The target was a Smr/MutS family protein from Chitinophagaceae.

Target sequence: MAKIKVDLHDIYNNSKAIDNALMQAFEEAIEKKISEVEIIPGKGSGQLKKKVQRFLHLPHIKPLYHRIENDSKNFGRLFVYFKF

Starting minibinder sequence: DKEKLLKKLLKLVKLAIKYRKKSKKEKKKFFKKLKSFKKEVNQEAEKNPSISDSFVDFIQAVIFIIIVFVFQDPNQ

Backbone model:
Amino acid sequence: MAKIKVDLHDIYNNSKAIDNALMQAFEEAIEKKISEVEIIPGKGSGQLKKKVQRFLHLPHIKPLYHRIENDSKNFGRLFVYFKF
Amino acid sequence: DKEKLLKKLLKLVKLAIKYRKKSKKEKKKFFKKLKSFKKEVNQEAEKNPSISDSFVDFIQAVIFIIIVFVFQDPNQ
């Protein structure tokens, strides 16, 4: 199954880079009709996870997906499922 | 320089209306054009201190909306 991974652990302190990485992943998913994006915020990531949640609730982002799953066993991972 | 970027953005918005009904191959070419413009905007912002981060964020958001508009409804 095709999916896109976005690993944010190397850029966790760069708000602009995080925004760009998330936007690029969503743009690619839309263009290629890839229904699943995995977001990996990394270690010590409560603030980063909160920032990712803010991104997901933006008015131009929220309508694109129908489900978000949190992987509590692998702390910090988020799975976004698009409406394709 | 801001005005030039905004004029190019407006042209892309107008093209998006036409490309929504075009073939997958033509839409892929348009996607590459949109990505190229994103690079141009970032390069201009690095060269020109009068181009603010908020201006770049605005253009990037509009480009994202264009992509959603063109690609979320598959060409039939």
């Amino acid at each position: 199954m095709a999916k896109i991974k976005v690993d944010l652990h190397d850029i966790y302190n760069n708000s602009k880079a995080i925004d760009n990485a998330l936007m690029q992943a969503f743009e690619e998913a839309i263009e290629k009709k890839i229904s699943e994006v995995e977001i990996i915020p990394g270690k010590g990531s409560g603030q980063l996870k909160k920032k990712v949640q803010r991104f997901l609730h933006l008015p131009h982002i929220k309508p694109l997906y129908h489900r978000i799953e949190n992987d509590s066993k692998n702390f910090g991972r988020l799975f976004v499922y698009f409406k394709f | 320089d801001k005005e030039k970027l905004l004029k190019k953005l407006l042209k892309l918005v107008k093209l998006a209306i036409k490309y929504r009904k075009k073939s997958k191959k033509e839409k892929k070419k348009f996607f590459k054009k949109l990505k190229s413009f994103k690079k141009e905007v970032n390069q201009e912002a690095e060269k020109n201190p009068s181009i603010s981060d908020s201006f770049v964020d605005f253009i990037q958001a509009v480009i994202f909306i264009i992509i959603v508009f063109v690609f979320q409804d598959p060409n039939q």

All structures and outcomes described here were predicted by a model, and none was measured in an experiment.

## Mutant 1: F64L

The binder mutation F64L, in helix 3, was predicted to be tolerated, and the starting design remained the baseline. The phenylalanine had packed against target M23, F26, E27, H60, I61 and L64, a largely hydrophobic patch. The smaller leucine reached only target M23 and L64. Elsewhere, binder Q60 gained a hydrogen bond to target N20, while binder F71 lost contact with target I30. An aromatic ring was apparently dispensable at binder position 64.

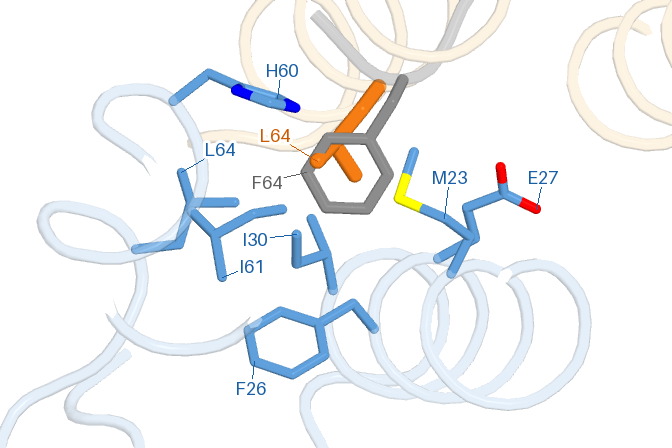
F64L near target M23, F26, H60 and L64, with the old side chain in gray, the new one in orange and target residues in blue. Only one of the repeated predictions is pictured each time, with dashes for its possible hydrogen bonds; some don't hold up in repeat predictions, and the text doesn't count them.

## Mutant 2: F71H and P74Q

Combining F71H in helix 3 with P74Q in the following loop was strongly disfavored by the calculation. Binder F71 had rested against target I30 and E31 and made a backbone hydrogen bond to target K33, whereas binder P74 had no consistent partner. The mutant could not be placed confidently on the target. A smaller, more polar ring may have suited target I30 poorly, but removing the proline could also have contributed.

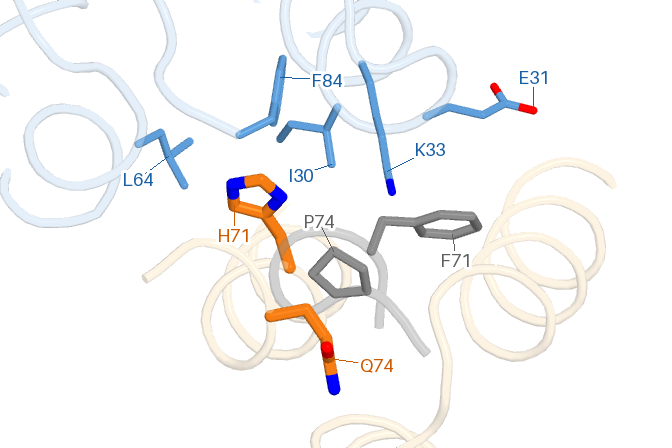
F71H and P74Q with target I30, E31, K33 and F84.

## Mutant 3: F71Y

F71Y underperformed the baseline in silico. Tyrosine preserved the ring that had lain against target I30 and E31 and added only a hydroxyl, yet no reliable binding arrangement emerged. Burying a hydroxyl without a hydrogen-bond partner is costly, so this site may have preferred a wholly nonpolar ring.

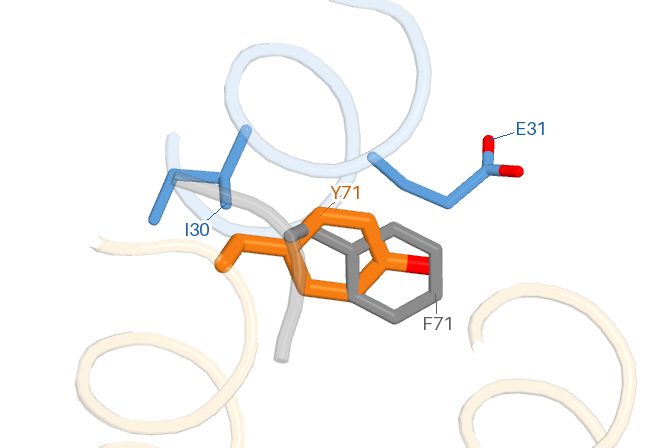
F71Y beside target I30 and E31.

## Mutant 4: F31L, K38E and I65K

F31L and K38E in helix 2, together with I65K in helix 3, were predicted to be severely damaging. Binder F31 had packed against target E27 and E31, binder K38 had formed a salt bridge with target E27, and binder I65 had only grazed target H60. The mutant's position on the target was uncertain. Charge reversal was a plausible cause, since glutamate would repel target E27, but the three effects could not be separated.

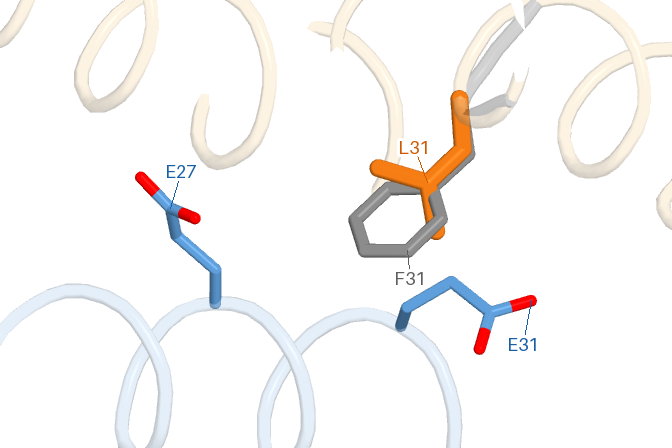
F31L near target E27 and E31, with the mutant overlaid on the baseline pose.

## Mutant 5: F64Y and Q72Y

With F64Y and the loop mutation Q72Y, the design was expected to be a much weaker binder. Binder F64 had occupied the patch around target M23, F26 and I61, while binder Q72 had brushed target I30, K33 and L64. The model found no convincing complex. Tyrosine may have pushed a hydroxyl into the hydrophobic patch, although the added bulk in the loop offered another explanation.

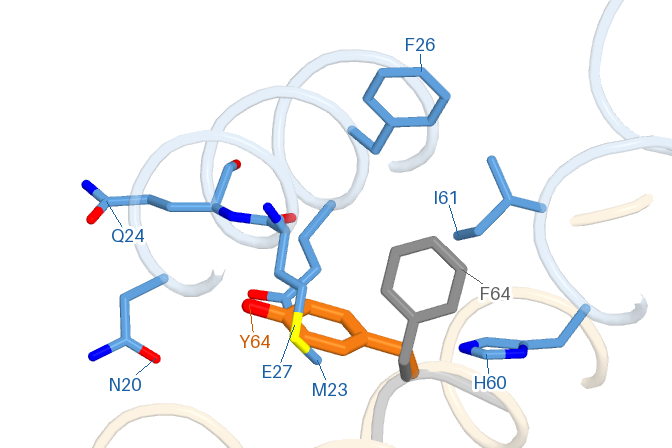
F64Y superimposed on the baseline pose, among target M23, F26, E27, H60 and I61.

## Mutant 6: A61L and F64Q

The calculation heavily disfavored the helix 3 pair A61L and F64Q. Binder A61 had made only glancing contact with target M23, next to the extensive packing of binder F64, and the mutant had no dependable placement. A polar amide was probably a poor replacement for the phenyl ring, though leucine at position 61 might also have crowded the interface.

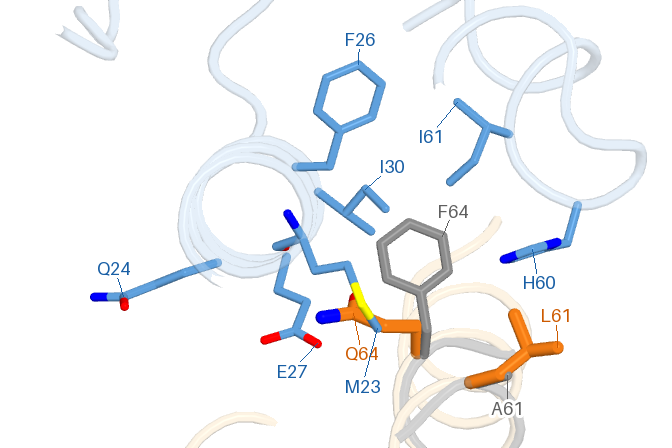
F64Q and A61L laid onto the baseline pose, near target M23, F26, H60 and I61.

## Mutant 7: A61V and F64L

A61V with F64L outperformed the starting design in silico and became the baseline. Where alanine had skimmed target M23, binder V61 packed against target H60. Binder L64 again contacted target M23 and L64, and binder F71 again lost target I30. Because F64L alone had been neutral, the gain pointed to valine, at least alongside this leucine. Its two extra methyl groups plausibly filled space that alanine had left open.

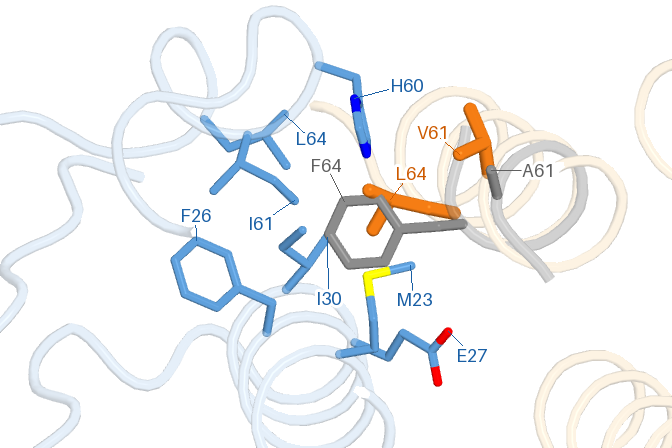
F64L and A61V with target M23, H60, I61 and L64.

## Mutant 8: K38P, V61A and L64Q

The combination of K38P, V61A and L64Q was predicted to be highly damaging. It replaced the side chains that had bridged to target E27 and packed against target H60, M23 and L64, and no trustworthy complex resulted. Each mutation was a possible cause: proline disrupts helices, alanine undid the previous gain, and glutamine brought polarity to a hydrophobic site.

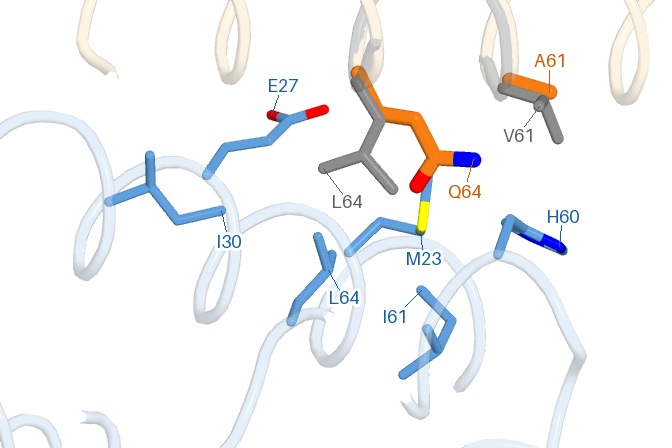
L64Q and V61A overlaid on the baseline pose, beside target M23, H60 and L64.

## Mutant 9: K38M

On its own, K38M underperformed in silico by a wide margin. The binder's lysine had both packed against target E27 and formed a salt bridge with it, and the mutant could not be positioned with confidence. Methionine has a similarly long, flexible chain but no charge, which suggested that the positive charge was what mattered.

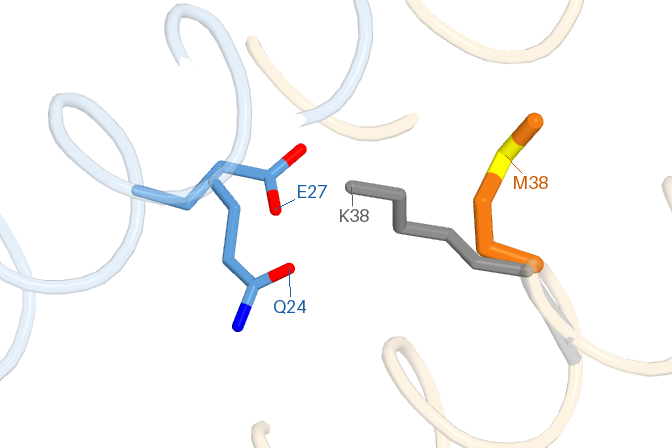
K38M placed on the baseline pose, next to target Q24 and E27.

## Mutant 10: Q72M

Q72M was predicted to be advantageous and was carried forward. In the baseline, this loop glutamine had no persistent target contact. Methionine packed against target I30, L64 and F84, and neighboring binder F71 regained its contact with target I30. A flexible nonpolar side chain seemed to suit this hydrophobic cluster, extending the interface beyond the end of helix 3.

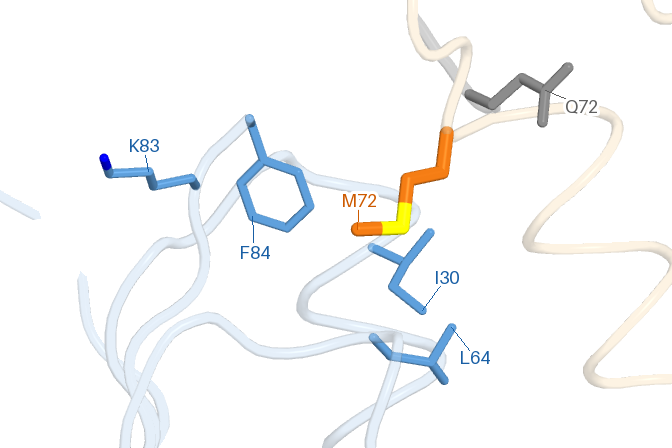
Q72M with target I30, L64, K83 and F84.

## Mutant 11: I65Q

The calculation favored I65Q, which joined the baseline. The isoleucine in helix 3 had made no lasting contact, and glutamine only brushed target H60, so the contacts did not explain the gain. One possibility was that a polar residue better suited a position left largely uncovered by the target.

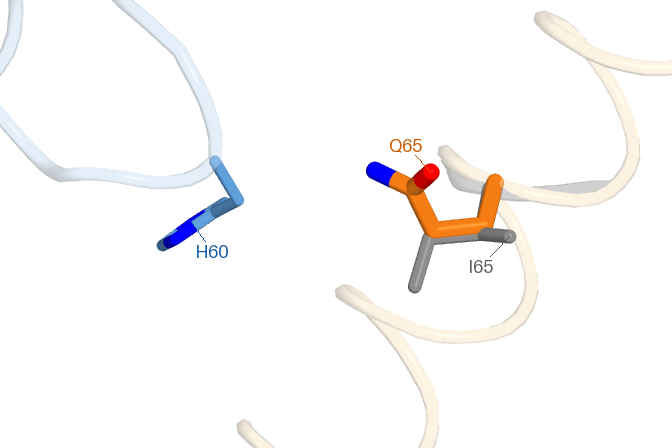
I65Q beside target H60.

## Mutant 12: N42L, D57Q and Q60K

N42L in helix 2, with D57Q and Q60K in helix 3, gave a design expected to be a stronger binder, and all three entered the baseline. Binder Q60 had scarcely reached target N20, whereas lysine formed a salt bridge with target D19, hydrogen-bonded to target N20 and packed against target M23. Binder N42 and D57 had lacked stable contacts in the preceding baseline. Their replacements made only light ones, leucine with target N20 and glutamine with target D19, M23 and H60. Lysine's charged tip and hydrocarbon stem offered the most visible explanation, but no mutant isolated its contribution.

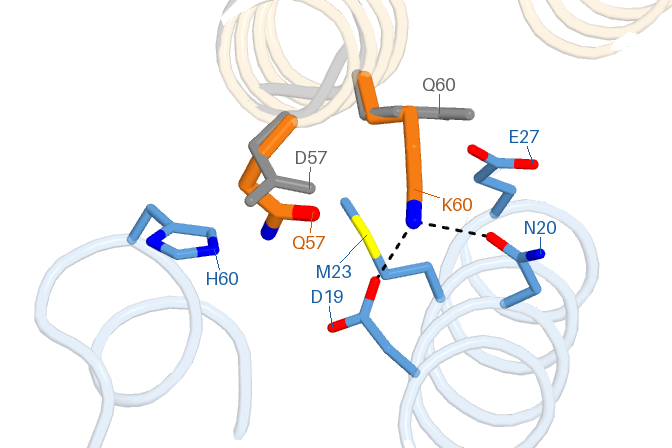
Q60K and D57Q near target D19, N20, M23 and H60.

## Mutant 13: K38A

K38A was strongly disfavored by the calculation. The salt bridge to target E27 disappeared, alanine made no regular contact in its place, and binder K60 lost its packing against target M23. Both a long and a short uncharged replacement had now fared badly, strengthening the inference that this charge pair helped hold the binder in position.

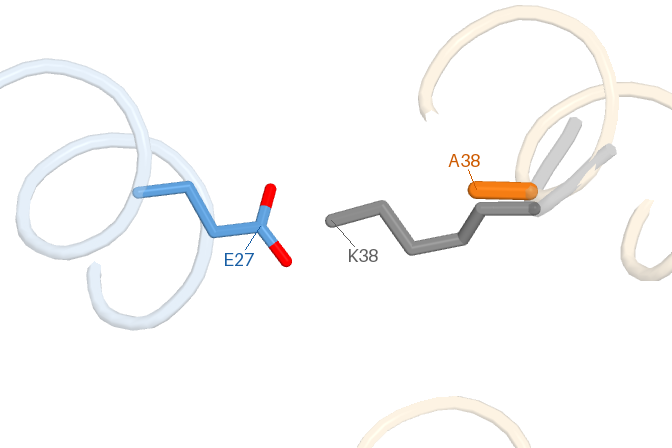
K38A opposite target E27.

## Mutant 14: K60I and V61E

The mutant carrying K60I and V61E was expected to be a weaker binder than the baseline. Isoleucine still packed against target M23 but gave up the salt bridge to target D19 and the hydrogen bond to target N20. Glutamate, like valine, rested against target H60. Binder D53 gained contact with target K16, while binder L64 lost contact with target L64. The missing polar interactions may have explained the decline, though a new charge beside the hydrophobic patch could have shared the blame.

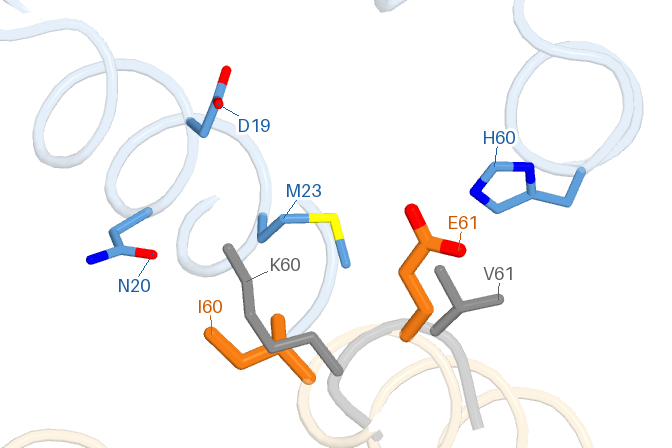
K60I and V61E with target D19, N20, M23 and H60.

## Mutant 15: Q57H and L64N

Together, Q57H and L64N greatly underperformed in silico. Binder Q57 had only skimmed target D19, M23 and H60, whereas binder L64 had packed against target M23 and L64. The model could not settle on a bound arrangement. The short, polar asparagine was the likelier cause, although an effect of histidine could not be excluded.

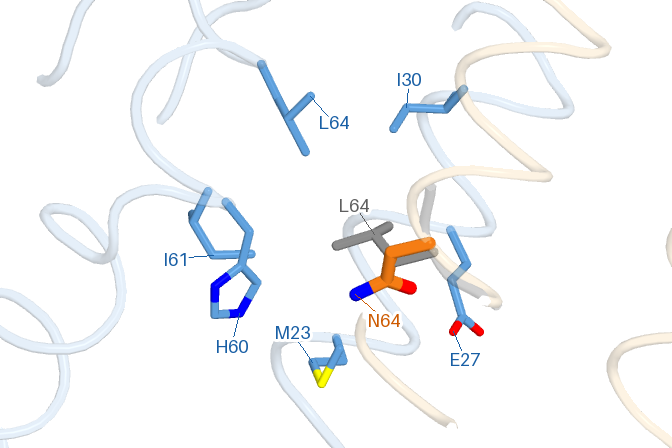
L64N superimposed on the baseline pose, near target M23, I61 and L64.

## Mutant 16: L64K

The single mutation L64K was predicted to be severely damaging. With lysine replacing the leucine that had contacted target M23 and L64, no confident complex was obtained. Burying a charge among hydrophobic residues was probably too costly. This result isolated binder position 64 and agreed with the combined mutants that had put tyrosine, glutamine or asparagine there.

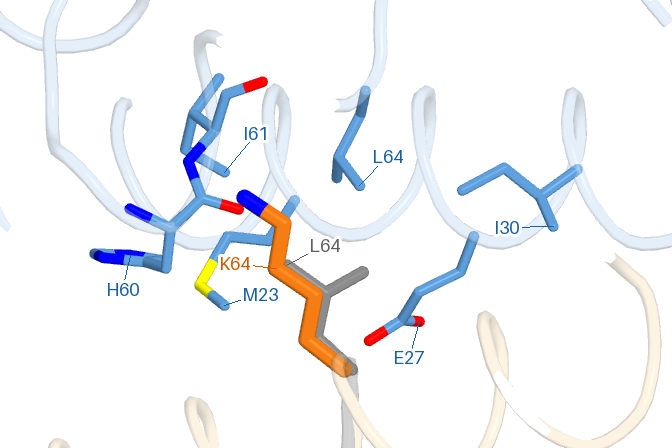
L64K overlaid on the baseline pose, among target M23, E27, I61 and L64.

## The final design

Mutant 12 was the best design overall, and the calculation favored it far above the start. It carried N42L, D57Q, Q60K, A61V, F64L, I65Q and Q72M, and its interface was predicted with confidence.

Final sequence: DKEKLLKKLLKLVKLAIKYRKKSKKEKKKFFKKLKSFKKEVLQEAEKNPSISDSFVQFIKVVILQIIVFVFMDPNQ

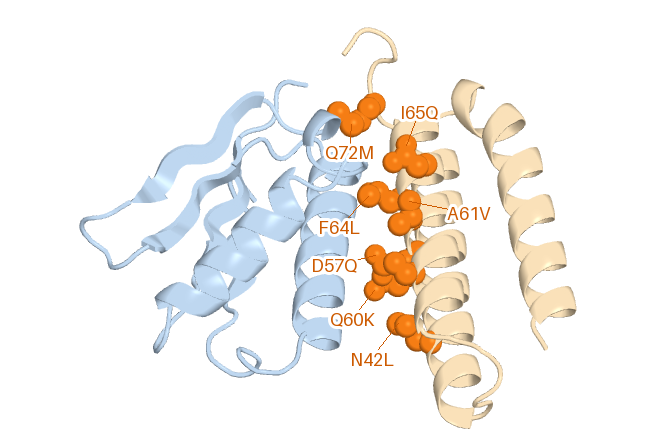
The final complex, with the target in pale blue, the binder in pale orange and side chains that differ from the start as orange spheres.

## What the predictions favored

The predictions favored a nonpolar face along binder helix 3 and the following loop. Position 64 called for leucine or phenylalanine against target M23 and L64, supported by valine at 61 against target H60. Phenylalanine at 71 covered target I30 and E31, and methionine at 72 reached target I30 and F84. Binder I67 and V68 completed this face but were never mutated, and binder F31 added packing from helix 2 but was never changed alone.

Around that face, the calculation favored complementary charges. The clearest case was lysine at binder position 38 opposite target E27. Lysine at 60, facing target D19 and N20, had support only from combined mutations. Glutamine was preferred to isoleucine at the peripheral position 65. The final model also showed a salt bridge from binder D53 to target K16 and a hydrogen bond from binder Q76 to the backbone of target K83, both untested.

In the binder, the predictions argued against removing the positive charge at 38, putting a polar or charged side chain at 64, or using a more polar ring at 71.